# A nanobody interface on a bacterial VOC domain-containing protein

The target, a bacterial VOC domain-containing protein: MTNRLSPVPEGFHTVTPYLMVPDADRMVGFMEQTFAAEETFRARGSAGGTHVEVRVGDSMVMIGGLPGRDPQPAAIFLYMGGVDDIYGRALAAGATPIEEPEDRHSDGDRRAGFADPFGNSWFVAQRIEDISREELQERYDGRA

The starting nanobody (VHH): EVQLVESGGGLVQAGGSLRLSCVASGISISDDRMAWYRQPPGNERDWVATIFEEKTYYADSVKGRFTVSRDNAKNTLYLQMNSLEPEDTATYYCWDVDNRIWGQGTLVTVSS

The site centres on a target helix spanning Asp84 to Ala93, followed by a loop, a short strand carrying Pro97, and then Glu100. Target Arg26 lies on a separate helix. Numbering is sequential along each chain and follows no antibody scheme. All structures and binding effects described here are computer predictions, not laboratory measurements.

Mutations are always in the nanobody. Each mutant is compared with the parent sequence, the best design so far, and its mutations are kept only if it does better.

## The helix and the stretch beyond it

The first mutant is p.Arg33Gln + p.Tyr57Leu + p.Ala59Ser. Binder Arg33, in CDR1, hydrogen-bonds to the backbone of target Gly94 and Ala95. In CDR2, Tyr57 covers target Tyr87, Gly88 and Leu91, while Ala59 grazes target Asp85. The modelled interaction gets weaker. The glutamine bonds to the target Leu91 backbone instead, and the leucine reaches only target Tyr87. Reduced helix coverage may be responsible, although the three effects cannot be separated.

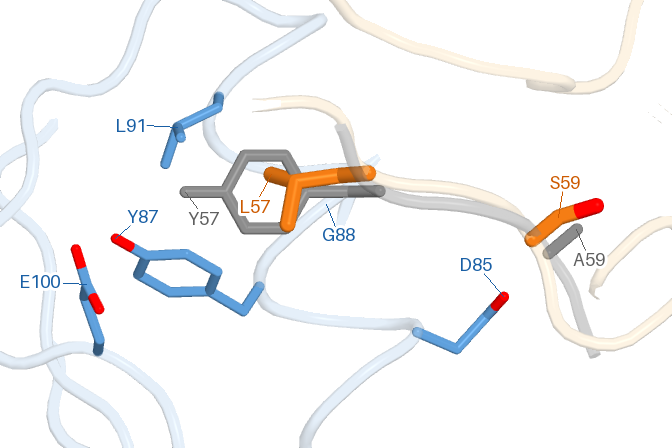
Mutations p.Tyr57Leu + p.Ala59Ser near target Asp85, Tyr87 and Leu91, with old side chains gray, new ones orange and target residues blue. In every panel, a dashed line is a polar contact in that particular model; the text counts only contacts that most of the models share.

Mutation p.Arg33Asn shortens the side chain that bonds to target Gly94 and Ala95. It is predicted to boost binding and enters the parent sequence. Asn33 makes no lasting contact, but binder Phe52 now meets target Leu91, and binder Tyr57 hydrogen-bonds to target Glu100. Removing the long arginine may let CDR2 settle more favorably.

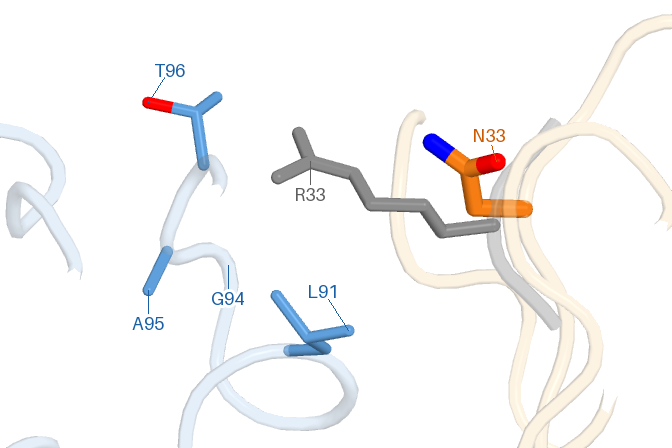
Mutation p.Arg33Asn beside target Leu91, Gly94 and Ala95.

In CDR2, p.Phe52Tyr adds a hydroxyl to a ring resting on target Leu91 and Pro97. The change is predicted to be tolerated, without gain, and is not kept. Both contacts persist, suggesting that the shared ring does the work.

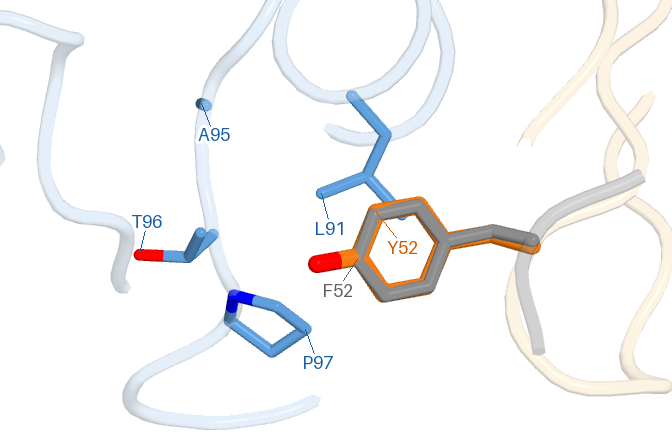
Mutation p.Phe52Tyr with target Leu91 and Pro97.

In CDR3, p.Val97Gly removes a side chain lying against target Ala92. The modelled interface deteriorates sharply. Glycine only brushes target Ala92 and Gly94, and new hydrogen bonds from binder Asn33 to the target backbone do not compensate. Lost hydrophobic packing and a more flexible loop are plausible causes.

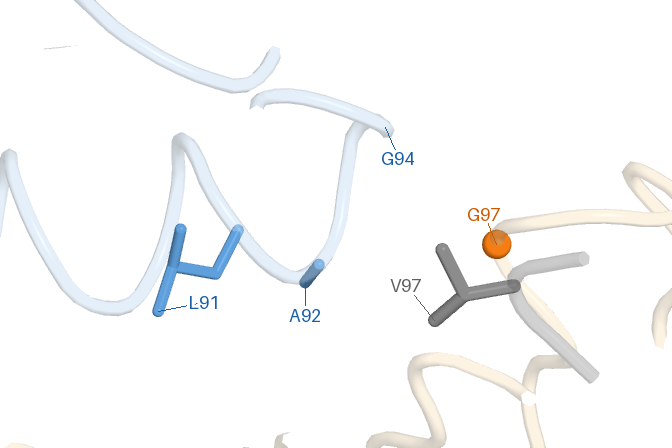
Mutation p.Val97Gly near target Ala92 and Gly94.

## The helix face and the Arg26 edge

The next mutant is p.Ala35Val + p.Thr50Phe + p.Phe52Thr. Binder Ala35 skims target Ala92, binder Thr50 hydrogen-bonds to the target Gly88 backbone, and binder Phe52 covers target Leu91 and Pro97. By the model, this mutant is far less likely to bind, and no reliable complex emerges. Added bulk may crowd the helix while a hydroxyl and a ring disappear from their original places.

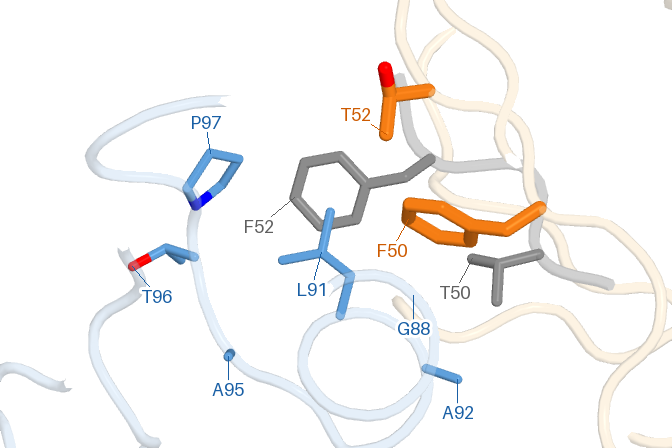
Mutations p.Thr50Phe + p.Phe52Thr with target Gly88, Leu91 and Pro97.

Mutation p.Tyr57Arg replaces the ring that lies on target Tyr87 and Leu91 and bonds to Glu100. It is predicted to be severely damaging, leaving the nanobody's placement uncertain. Although arginine could in principle pair with the glutamate, its flexible, charged chain probably substitutes poorly for a ring on this largely nonpolar patch.

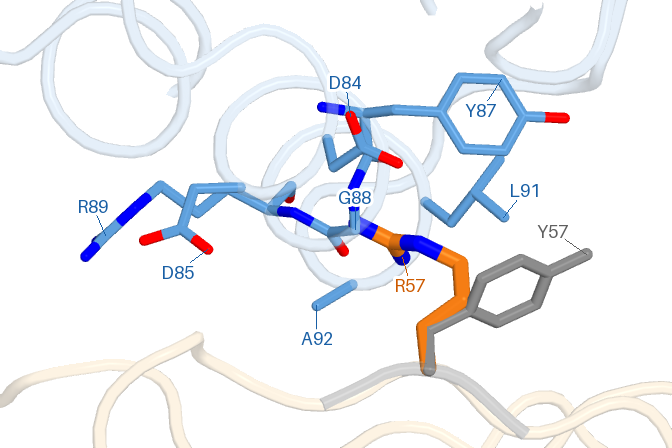
Mutation p.Tyr57Arg, overlaid on the parent's pose, near target Tyr87 and Leu91.

In p.Thr50Ser + p.Tyr58Asn + p.Arg100Tyr, the original threonine bonds to target Gly88, the tyrosine has no stable target partner, and the CDR3 arginine touches the like-charged target Arg26. The modelled interaction becomes much weaker, with no dependable arrangement to inspect. Serine retains a hydroxyl and a charge repulsion disappears, so the contacts do not explain the loss.

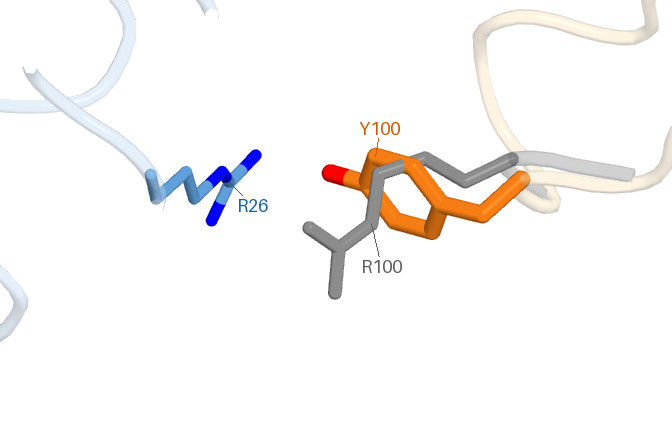
Mutation p.Arg100Tyr, overlaid on the parent's pose, beside target Arg26.

The combination p.Tyr57Arg + p.Ala59Gly + p.Val97Ile alters the ring contacting target Tyr87, Leu91 and Glu100, the alanine near target Asp85, and the valine on target Ala92. It is predicted to diminish binding greatly, and its position is unresolved. Arginine at 57 does comparable harm alone, so little can be concluded about the other mutations.

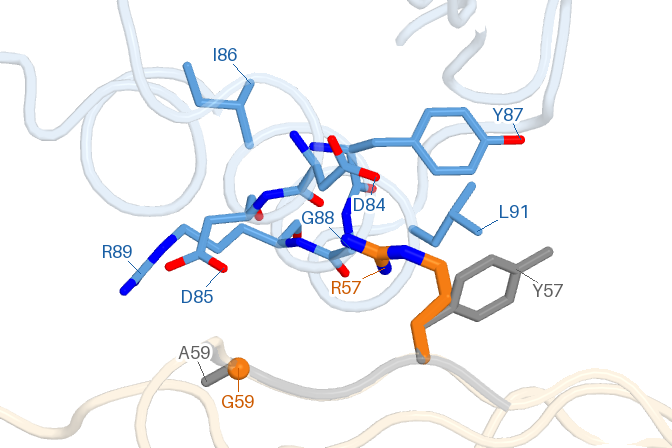
Mutations p.Tyr57Arg + p.Ala59Gly, overlaid on the parent's pose, along target Asp85, Tyr87 and Leu91.

Mutant p.Tyr58Arg + p.Val97Phe + p.Arg100Gly changes a tyrosine without steady target contacts and the CDR3 residues facing target Ala92 and Arg26. The model finds binding much less likely and offers no trustworthy geometry. Phenylalanine may be too large for the valine's space, though it is not tested alone.

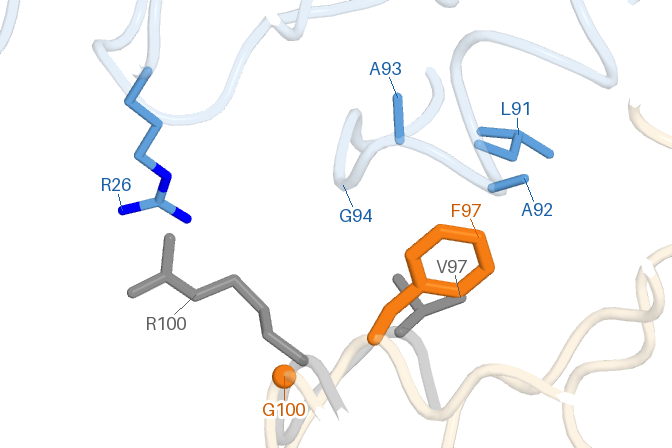
Mutations p.Val97Phe + p.Arg100Gly, overlaid on the parent's pose, with target Ala92 and Arg26.

In p.Ser28Asp + p.Phe52Tyr + p.Arg100Lys, the original CDR1 serine has no regular target contact, the phenylalanine covers target Leu91 and Pro97, and the arginine touches target Arg26. The modelled interface improves, and all three mutations join p.Arg33Asn in the parent sequence. Binder Asp28 gains no contact, Tyr52 preserves the ring's packing, and Lys100 stays near target Arg26 without pressing on it. Binder Lys55 also regains packing against target Glu100 that was lost with p.Arg33Asn. Since p.Phe52Tyr alone is neutral, the benefit probably involves the other mutations or their combination.

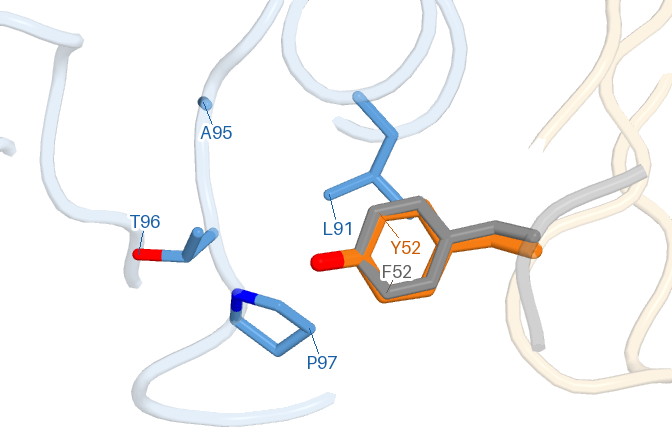
Mutation p.Phe52Tyr beside target Leu91, Ala95 and Pro97.

## Around target Glu100, Pro97 and Leu91

Mutation p.Lys55Leu removes the CDR2 charge that forms a salt bridge with target Glu100. The modelled interaction is essentially unchanged, and the parent sequence stands. Leucine hardly reaches the glutamate, suggesting that this bridge contributes little overall, as is common for ion pairs exposed to water.

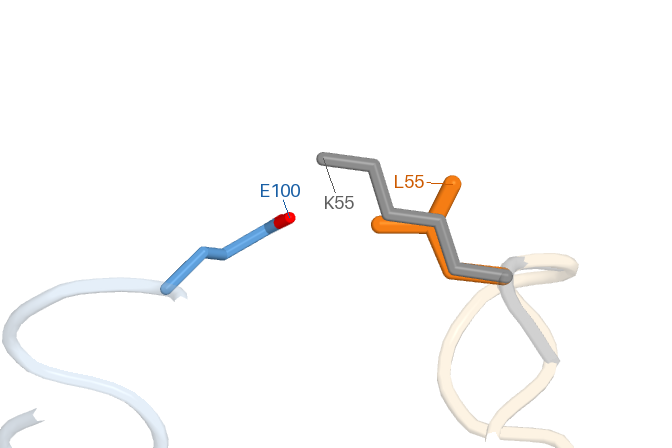
Mutation p.Lys55Leu opposite target Glu100.

Mutant p.Tyr52His + p.Lys55Arg + p.Val97Ala changes the ring on target Leu91 and Pro97, the partner of target Glu100, and the valine on target Ala92. The modelled interaction gets far weaker. All these contacts survive, and binder Tyr57 adds one with target Pro101, so the contacts offer no clear explanation. The smaller alanine and more polar histidine may bury less hydrophobic surface.

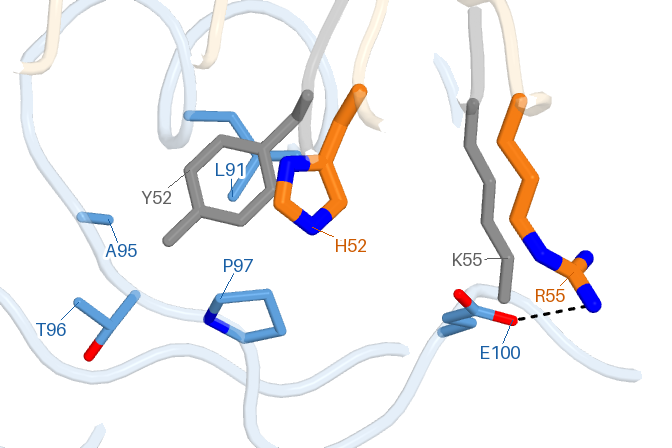
Mutations p.Tyr52His + p.Lys55Arg with target Leu91, Pro97 and Glu100.

In p.Ala35Leu + p.Tyr52Phe + p.Tyr57His, the original alanine grazes target Ala92, binder Tyr52 covers target Leu91 and Pro97, and binder Tyr57 contacts target Tyr87, Gly88, Leu91 and Glu100. The set is predicted to be highly damaging and yields no credible complex. Phenylalanine already serves at 52 in earlier designs, making crowding at 35 or the smaller ring at 57 likelier causes.

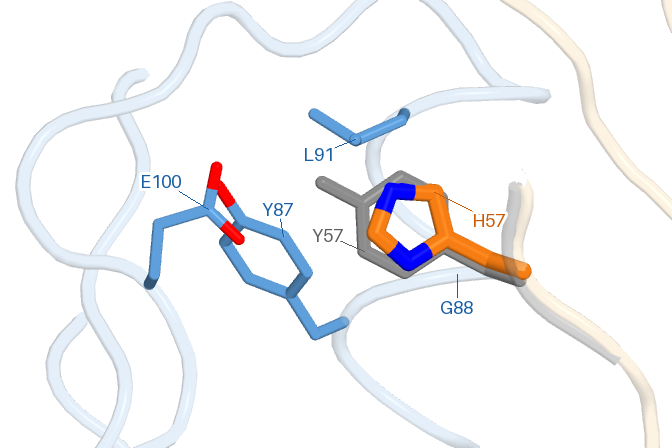
Mutation p.Tyr57His, overlaid on the parent's pose, near target Tyr87, Leu91 and Glu100.

On its own, p.Lys55Arg exchanges one positive partner of target Glu100 for another. It is predicted to be neutral and is not carried forward. Arginine retains both packing and salt bridge, which points to positions 52 and 97 for the loss in the earlier triple mutant containing it.

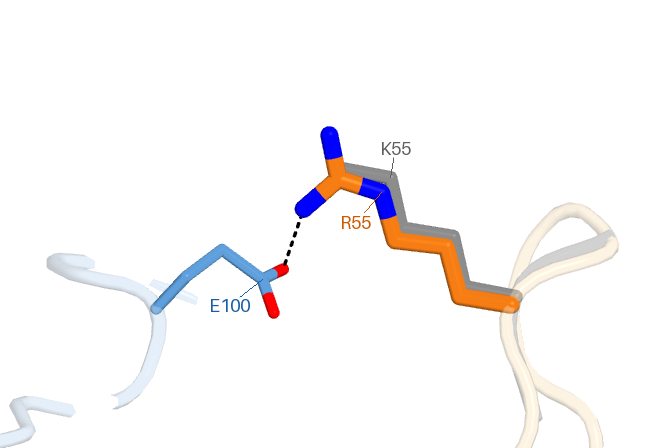
Mutation p.Lys55Arg opposite target Glu100.

Mutant p.Tyr52Glu + p.Tyr57Leu + p.Trp95Arg replaces both rings around target Leu91 and the CDR3 tryptophan that hydrogen-bonds to the target Ala92 backbone. The modelled interface deteriorates drastically, with no secure placement. Losing three aromatic side chains while bringing charges to a mostly nonpolar surface is a likely explanation.

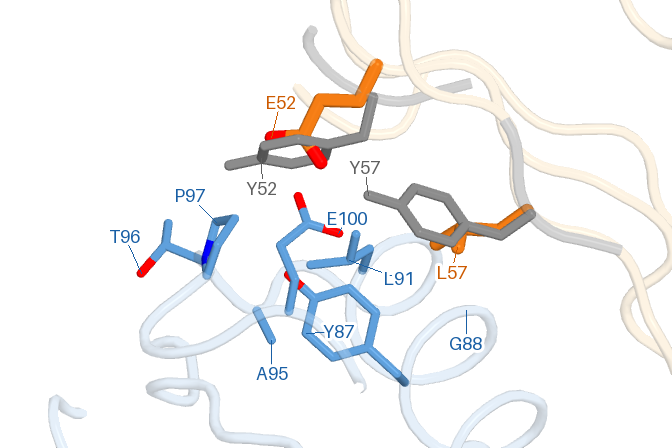
Mutations p.Tyr52Glu + p.Tyr57Leu, overlaid on the parent's pose, with target Tyr87, Leu91 and Pro97.

## The whole interface

The best design carries p.Ser28Asp + p.Arg33Asn + p.Phe52Tyr + p.Arg100Lys. By the model, it is far more likely to bind than the starting nanobody, and its interface is confidently predicted.

Its sequence: EVQLVESGGGLVQAGGSLRLSCVASGIDISDDNMAWYRQPPGNERDWVATIYEEKTYYADSVKGRFTVSRDNAKNTLYLQMNSLEPEDTATYYCWDVDNKIWGQGTLVTVSS

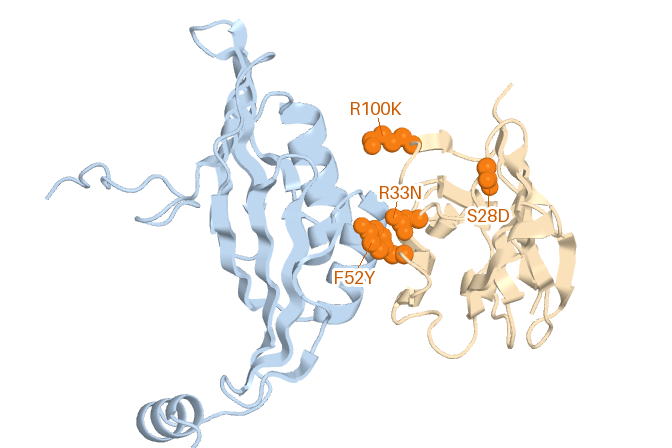
The final complex, with the target pale blue, the nanobody pale orange and the mutated side chains as orange spheres.

The predictions favor a binder that covers the target's nonpolar patch with tyrosine at 57 over target Tyr87 and Leu91, phenylalanine or tyrosine at 52 over target Leu91 and Pro97, and valine at 97 against target Ala92. Around these, binder Thr50 and Trp95 hydrogen-bond to the helix backbone, framework Tyr37 and Trp47 lie against the helix, and framework Asp46 pairs with target Arg89, although none of these five is tested individually.

At the binder's periphery, the model prefers asparagine to arginine at 33 and accepts lysine, arginine or leucine at 55. Binder Asp28 and Lys100 are supported only as part of a combination. The clearest things to avoid are arginine at 57 and glycine at 97. Combined mutations also argue, less directly, against extra bulk at 35, 50 or 97 and against small or charged replacements for the ring at 52.